Scientist: A tryptophan sits between two glycines in a loop of our target, a TIGR01244 family protein from Rhizobiaceae. The target sequence is: MQVRDITPNFHVTGQLRPADISKAAEAGYCAVICMRPDGEGWGQPKFSEIEAAGKASNIAVHYIPVGGPAVPMEQARKLRALLNETEGPVLAFCASGQRCAGLYQMAQQFGG

The starting antibody Fv is: VH: EVQLQQSGPGLVKPSQTLSLTCAISGDSVTNYGAFWNWIRQSPSRGLEWLGRTYYAIIIENDYAVSVKSRITINPDTSKNQFSLQLNSVTPEDTAVYYCARFLWIGPDSGTGHDVAVWGQGTMVTVSS VL: QAVVTQPASVSGSPGQSITISCTGTSSDDRIDDYVSWYQQHPGKAPKLIIYEVSKRPSGISYRFSGSKSGNTASLTISGLQAEDEANYYCSSGSGGVSFGGGTKVTVL

In silico complex, binder last:
């Protein structure tokens, strides 16, 4: 799992599996954000599986899909709001993590 | 009506680069709702997905593992097209090459008539 | 790359129904809910006939239907006609990222 620190409190990575969510909790992340829309790639876990793993590991899991018909500006506002409410490191993932970094940069334009 | 028109040479020498272009009419290569794909077909391999490019805030590319070290797919917004480059070709790369637009399918996706649109195909022979 | 299997050939007489299967090869190569089916006549590009397991694009005959049960998706062609003689490919994953090996349908 290659994690990239965008800031001390916002980290990005590629596709996570349900088993990785307990590792994220053990690493001290306060939340995980799934930014990959369901059905994008072959063999991709559904968000519901990631969410269930989060409940099992007592770590918050959020769904802010980036891609397809999702309006990027609205997803950036959701990310900004979530980050404003979260004290501690957050791990976001998509296919490679690059989309997550892009959305973070866009979210900074809304008062960050 | 969305149409894809392919162009490029049909004969490529071994070790050279195969280059094809897919021109788009009736849509934009920057359409967030679309994947822009290259697929090839040969008698021995059937239909083989090679890769795609698409916009999701940034340009994203996904490539098949079998060709990942040799393939590049690029959108060109000024010409409204996308290209395939496959380096270091061998006779095993001989195939009919198709470009295709596949719409993003999922709970929030549209259900329009043009979910999958294919180009006409380009026969590419790799031979000395 | 996902690996899915299809029978190499299926045949039927005019007016009959035939079914083509598309099966994931392992627990890691499972059929998902984004199965598409393509029809290809010789010398032509593939044509989409079913997407999202069971949806038909506008202009596709109601004789074509799709379903999924467990790790197998199925395409059914009812009222078989001579023009249905073609190769049929399944695809799994949004955006068409894998293809089955194809099934030749012969109309007797």
């Amino acid at each position: 799992m290659q994690v990239r620190d965008i800031t001390p409190n916002f980290h990005v990575t590629g596709q996570l599996r349900p088993a990785d969510i307990s590792k994220a909790a053990e690493a001290g992340y306060c939340a995980v954000i799934c930014m990959r829309p369901d059905g994008e790639g072959w063999g991709q876990p559904k968000f519901s599986e990631i969410e269930a793993a989060g409940k099992a590991s007592n770590i918050a899991v959020h769904y802010i899909p980036v891609g397809g018909p999702a309006v990027p500006m609205e997803q950036a506002r959701k990310l900004r709001a979530l980050l404003n409410e979260t004290e501690g490191p957050v791990l976001a993932f998509c296919a490679s993590g690059q989309r997550c970094a892009g959305l973070y940069q866009m979210a900074q334009q809304f008062g960050g | 009506e969305v149409q894809l028109q392919q162009s490029g040479p049909g004969l490529v020498k071994p070790s050279q680069t195969l280059s094809l272009t897919c021109a788009i009419s009736g849509d934009s290569v920057t359409n967030y709702g679309a994947f822009w794909n290259w697929i090839r077909q040969s008698p021995s391999r059937g239909l083989e997905w090679l890769g795609r490019t698409y916009y999701a805030i940034i340009i994203e590319n996904d490539y098949a593992v079998s060709v990942k070290s040799r393939i590049t797919i690029n959108p060109d917004t000024s010409k409204n097209q996308f290209s395939l480059q496959l380096n270091s070709v061998t006779p095993e790369d001989t195939a009919v090459y198709y470009c295709a637009r596949f719409l993003w399918i999922g709970p929030d996706s549209g259900t329009g008539h043009d979910v999958a649109v294919w180009g006409q195909g380009t026969m590419v022979t790799v031979s000395s | 790359q996902a690996v899915v299997t299809q029978p190499a050939s299926v045949s039927g007489s005019p007016g009959q129904s035939i079914t083509i299967s598309c099966t994931g090869t392992s627990s890691d190569d499972r059929i998902d809910d984004y199965v598409s089916w393509y029809q290809q006549h010789p010398g032509k590009a593939p044509k989409l006939i079913i997407y999202e397991v069971s949806k038909r694009p506008s202009g596709i005959s109601y004789r074509f239907s799709g379903s999924k049960s467990g790790n197998t998706a199925s395409l059914t062609i009812s009222g078989l006609q001579a023009e249905d003689e073609a190769n049929y490919y399944c695809s799994s994953g949004s955006g068409g990222v894998s293809f089955g090996g194809g099934t030749k349908v012969t109309v007797l």

Colleague: Every structure and outcome here comes from prediction, with no binding measured. Numbering runs sequentially along each chain. That tryptophan is target Trp42, and antibody residues are always marked heavy or light.

Scientist: Light Gly93, in CDR-L3, grazes target Trp42. What does G93H do to predicted binding?

Colleague: It becomes much weaker, and no reliable complex emerges. The loop may need glycine's small size or backbone freedom.

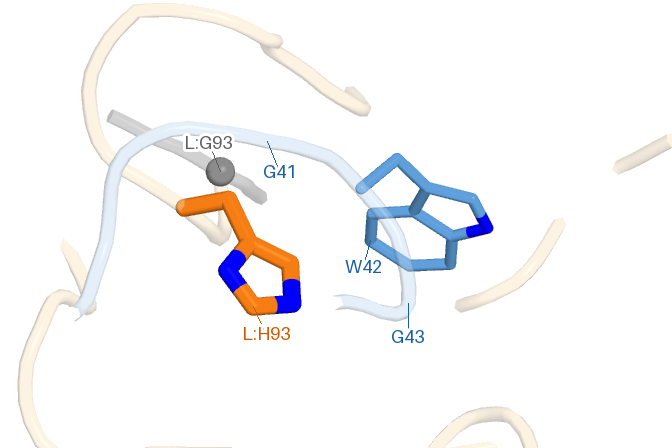
Light G93H near target Gly41, Trp42 and Gly43, with the old side chain gray, the new one orange and the target blue. Dashes in these pictures mark polar contacts in a single prediction; the text goes by what most predictions agree on, which may be fewer bonds.

Scientist: In CDR-H2, heavy Ile57 rests against target Val66, Pro72, Gly102 and Leu103, and heavy Ile58 against Gln98. Heavy Asp108 brushes target Pro69, and light Asp29 brushes Trp42. Would heavy I57W, I58M and D108L with light D29R make a stronger or weaker candidate?

Colleague: Far weaker, the prediction suggests, with no dependable docking. Tryptophan may overcrowd that hydrophobic patch, but no swap can be singled out.

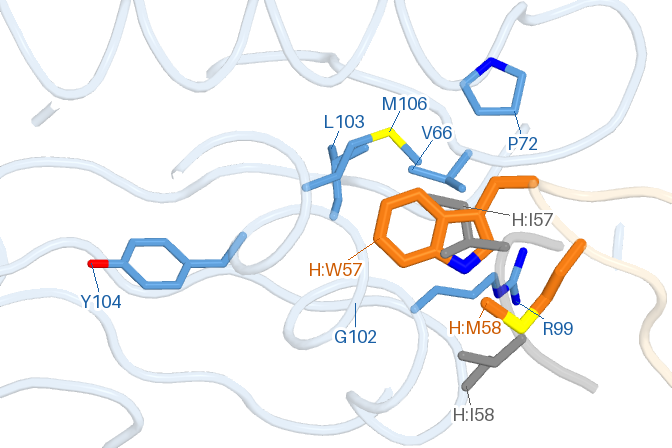
Heavy I57W and I58M beside target Val66, Pro72, Arg99 and Leu103.

Scientist: Light Tyr34, in CDR-L1, lies against target Gly39. I wonder whether Y34L weakens binding.

Colleague: Yes, it is predicted to. Leucine still meets Gly39, so the contacts explain little. A flat ring may cover exposed glycine backbone better.

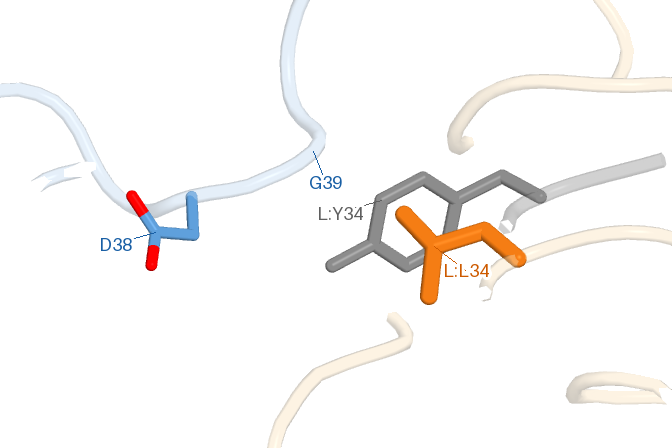
Light Y34L beside target Asp38 and Gly39.

Scientist: Take heavy I57G and G110T with light R30G and S94A. Heavy Ile57 fills its patch and heavy Gly110 has no lasting contact. Light Arg30 skims target Trp42, and light Ser94 hydrogen-bonds to the backbone of Gly39. What is the consequence?

Colleague: Predicted binding falls sharply, and the antibody cannot be placed with confidence. Emptying the patch could be costly, though any of these swaps may contribute.

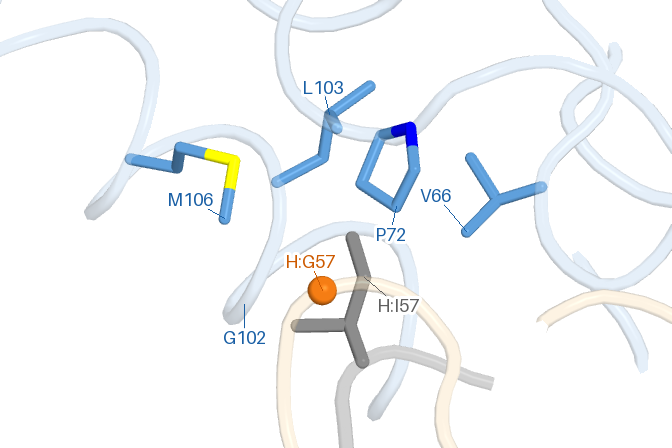
Heavy I57G facing target Val66, Pro72, Gly102 and Leu103.

Scientist: Would heavy I57L alone, at that same patch, be stronger or weaker?

Colleague: Neither; it is predicted to be equivalent. Leucine keeps target Val66, Gly102 and Leu103 but lets go of Pro72. Similar size and hydrophobicity probably suffice. The parent sequence is still the starting one.

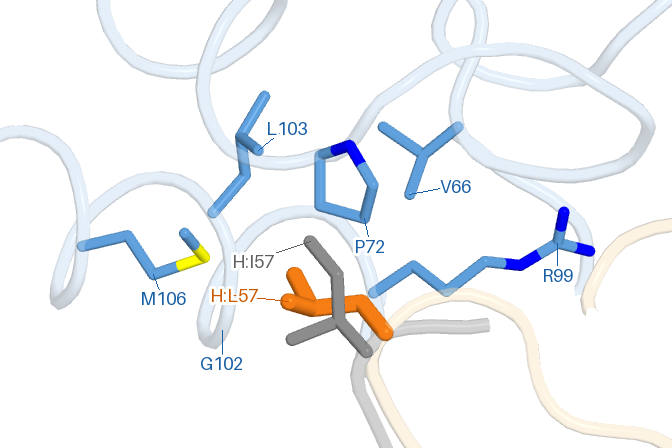
Heavy I57L among target Val66, Pro72, Gly102 and Leu103.

Scientist: Now combine heavy I57L with heavy G33R, Y54F and W104H. Heavy Gly33 is just within reach of target Gly68, and heavy Tyr54 of Glu40 and Arg99. Heavy Trp104, in CDR-H3, spans target Pro37, Glu40 and Gly67 through Pro69. Is this weaker?

Colleague: Stronger, in fact, by prediction, and it becomes the parent sequence. Heavy Arg33 leans on target Pro69, heavy Phe54 and Phe35 on Glu40, and heavy His104 on Gly68. Heavy Leu57 also reaches target Met106. Since I57L alone was neutral, the gain probably involves the other swaps, perhaps through a closer fit around both target loops.

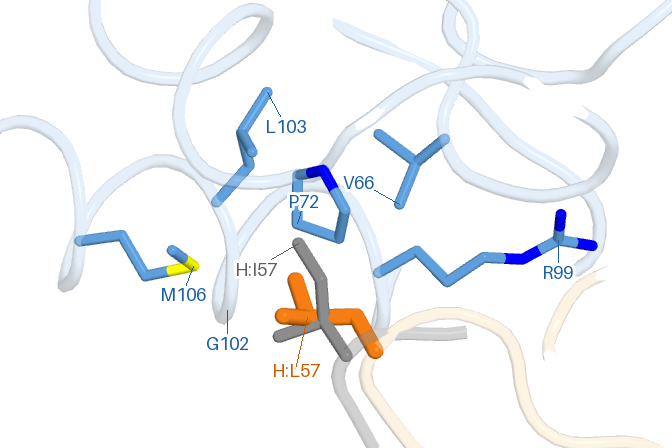
Heavy I57L beside target Val66, Gly102, Leu103 and Met106.

Scientist: Heavy Leu57 now touches target Val66, Gly102, Leu103 and Met106. What follows from L57Y?

Colleague: Modelled binding becomes weaker. Tyrosine retains only Gly102 and Met106, and heavy Phe54 loses target Glu40. The long ring seems to fit less well than a branched aliphatic chain.

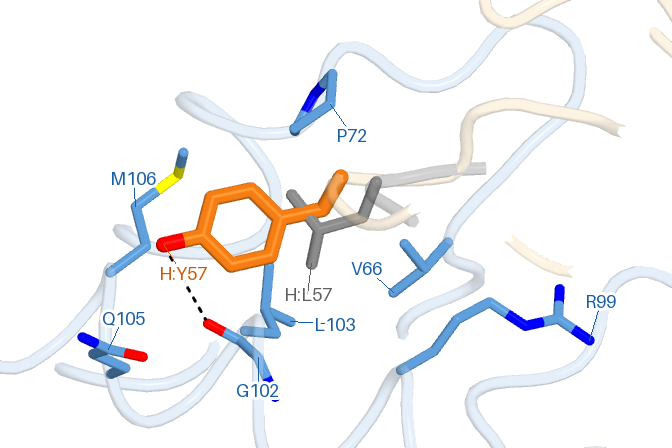
Heavy L57Y near target Val66, Gly102, Leu103 and Met106.

Scientist: Heavy His104 sits against target Gly68. Is H104P a stronger or weaker candidate?

Colleague: Much weaker, according to the model. Proline holds no stable contact. It lacks the flat face that histidine and tryptophan offer the glycine loop, and may also distort CDR-H3.

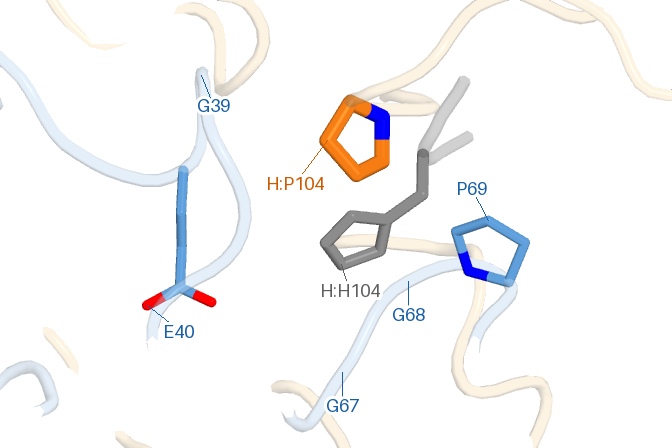
Heavy H104P near target Gly67, Gly68 and Pro69.

Scientist: Heavy Phe35 and Phe54 both press on target Glu40. Light Asp29 now rests on target Trp42, which light Asp32 only grazes. Might heavy F35R and F54W with light D29Q and D32E weaken binding?

Colleague: Yes, greatly, in the prediction. Heavy Arg35 hydrogen-bonds to the backbone of target Gly67, and heavy Trp54 stays on Glu40. But both light positions leave Trp42, as does light Ser92, and light Ser94 loses a bond to target Gly39. The loosened hold on that loop may outweigh the new bond.

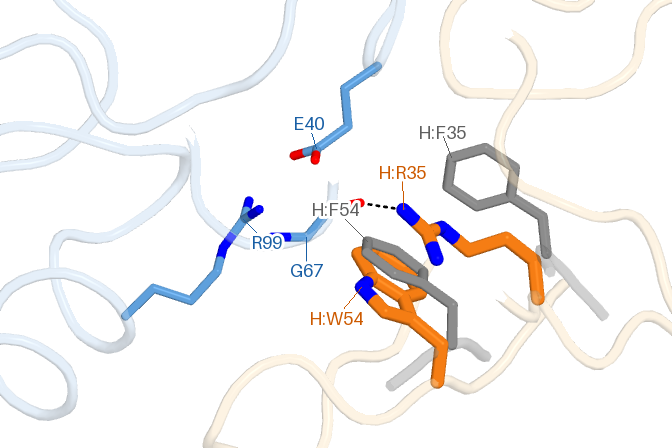
Heavy F35R and F54W around target Glu40, Gly67 and Arg99.

Scientist: Light Arg30 only skims target Trp42. What effect does R30E have?

Colleague: Essentially none on predicted binding. Glutamate is equally peripheral, so reversing the charge seems to matter little. We keep arginine.

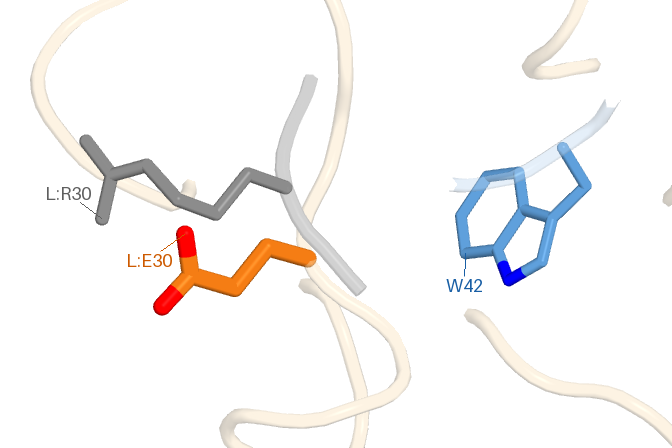
Light R30E near target Trp42.

Scientist: Consider heavy F54Y, A56Y and I105L with light D28H. Heavy Phe54 meets target Glu40, and heavy Ala56 meets Arg99. Heavy Ile105 brushes target Pro69, while light Asp28 brushes Arg17 and Trp42. Stronger or weaker?

Colleague: Far weaker, as computed. Heavy Tyr54 hydrogen-bonds to target Arg99, and heavy Tyr56 spreads over Val66, Gly67, Ala70 and Pro72, bonding to Ala70's backbone. The other two remain marginal. However, heavy Leu57 loses target Val66 and light Ser94 loses a bond to Gly39. The bulk at heavy 56 may displace useful contacts, though it is not tested alone.

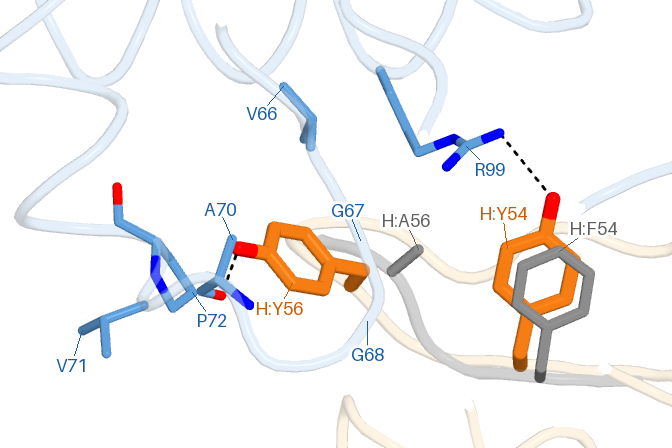
Heavy A56Y and F54Y near target Val66, Ala70, Pro72 and Arg99.

Scientist: Heavy Ile58 lies along target Gln98 and Arg99. Could you tell me whether I58R makes a weaker binder?

Colleague: Yes, a much weaker one is predicted. Arginine hydrogen-bonds to Gln98 but gives up the contact with Arg99. Placing a positive charge beside that target arginine, which pairs with heavy Glu60, is probably unfavorable.

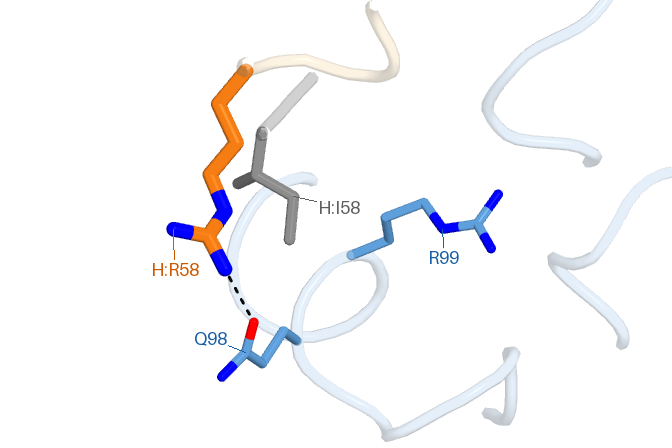
Heavy I58R beside target Gln98 and Arg99.

Scientist: Back to light Arg30, at the edge of target Trp42. What does R30K change?

Colleague: Expected binding is about the same, and the parent sequence stays. Lysine also just grazes the ring, consistent with a tolerant rim position.

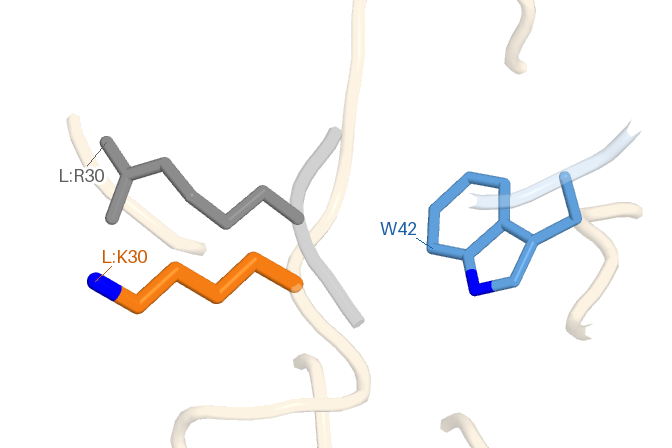
Light R30K near target Trp42.

Scientist: Light Val97, in CDR-L3, is in contact with target Trp42. Would V97Q be stronger or weaker?

Colleague: Stronger, the model suggests, and it joins the parent sequence. Glutamine hydrogen-bonds to the backbone of Trp42. Its longer, polar side chain likely satisfies a group that valine cannot.

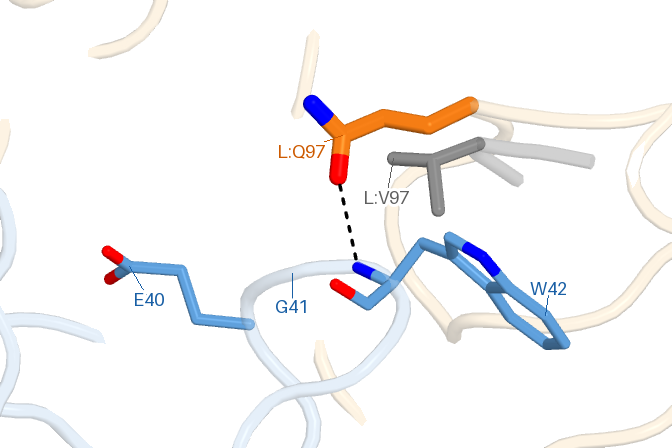
Light V97Q beside target Glu40, Gly41 and Trp42.

Scientist: Light Ser94 hydrogen-bonds to target Gly39 through both backbone and side chain. Does S94P weaken binding?

Colleague: No, it is predicted to be equivalent. Proline forfeits those bonds but nestles against target Gly39, Glu40 and Gly41, which may compensate. Serine stays.

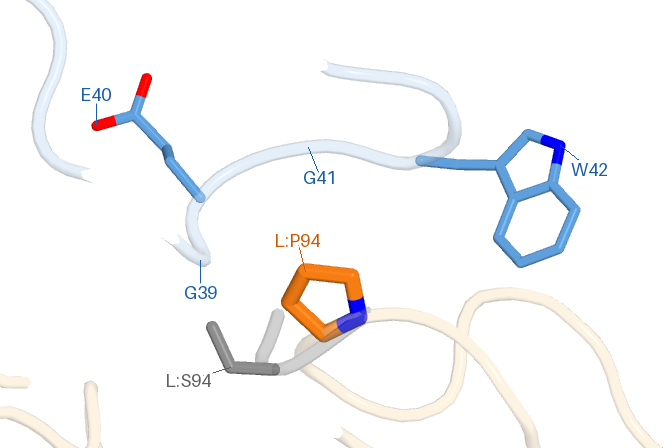
Light S94P beside target Gly39, Glu40, Gly41 and Trp42.

Scientist: Heavy Tyr32, in CDR-H1, touches target Pro72 and shares a backbone hydrogen bond with Gly68. What consequence does Y32S have?

Colleague: Predicted binding becomes stronger, and the swap is kept. Serine gives up Pro72, preserves the backbone bond and adds a side-chain bond to Gly68's backbone. A short hydroxyl side chain apparently suits this exposed loop.

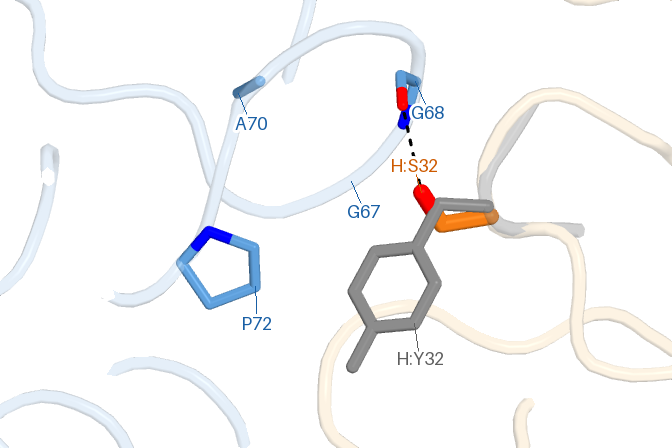
Heavy Y32S near target Gly67, Gly68, Ala70 and Pro72.

Scientist: Which design comes out best overall?

Colleague: The one carrying heavy Y32S, G33R, Y54F, I57L and W104H with light V97Q. It is predicted to bind far better than the start, with a confidently modelled interface. Its sequence is: VH: EVQLQQSGPGLVKPSQTLSLTCAISGDSVTNSRAFWNWIRQSPSRGLEWLGRTFYALIIENDYAVSVKSRITINPDTSKNQFSLQLNSVTPEDTAVYYCARFLHIGPDSGTGHDVAVWGQGTMVTVSS VL: QAVVTQPASVSGSPGQSITISCTGTSSDDRIDDYVSWYQQHPGKAPKLIIYEVSKRPSGISYRFSGSKSGNTASLTISGLQAEDEANYYCSSGSGGQSFGGGTKVTVL

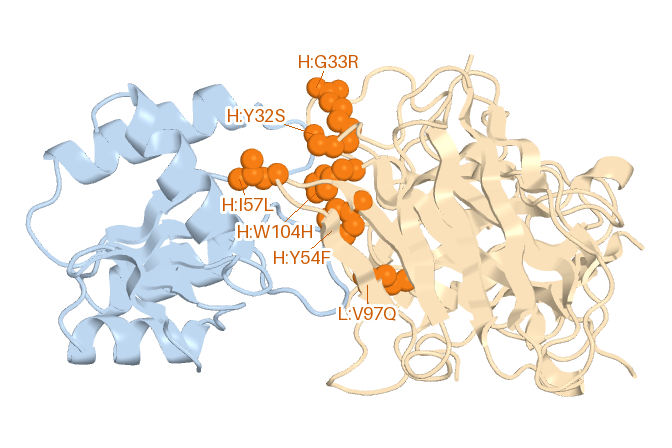
The whole final complex, with the target pale blue, the binder pale orange and side chains that differ from the start as orange spheres.

Scientist: So what does this target want from a binder?

Colleague: The predictions favor a close fit to its two glycine-rich loops, with hydrogen bonds to their backbone. Serine at heavy 32 bonds to target Gly68, glutamine at light 97 to Trp42, and heavy Arg52 to Glu40. Light 94 accepts serine or proline against target Gly39. Flat rings suit heavy 104 and light 34, and the best design sets heavy Phe35 and Phe54 against target Glu40.

On the helical side, they favor leucine or isoleucine at heavy 57 for target Val66, Gly102 and Leu103, and isoleucine at heavy 58 beside Gln98 and Arg99. Salt bridges from heavy Glu60 to target Arg99 and from light Asp33 to target Lys46 are present in both the starting and best designs, while light 30 tolerates either charge.

They argue against tyrosine at heavy 57, arginine at heavy 58, proline at heavy 104, leucine at light 34 and histidine in place of light Gly93. A new hydrogen bond is not enough when it comes at the cost of the surrounding fit.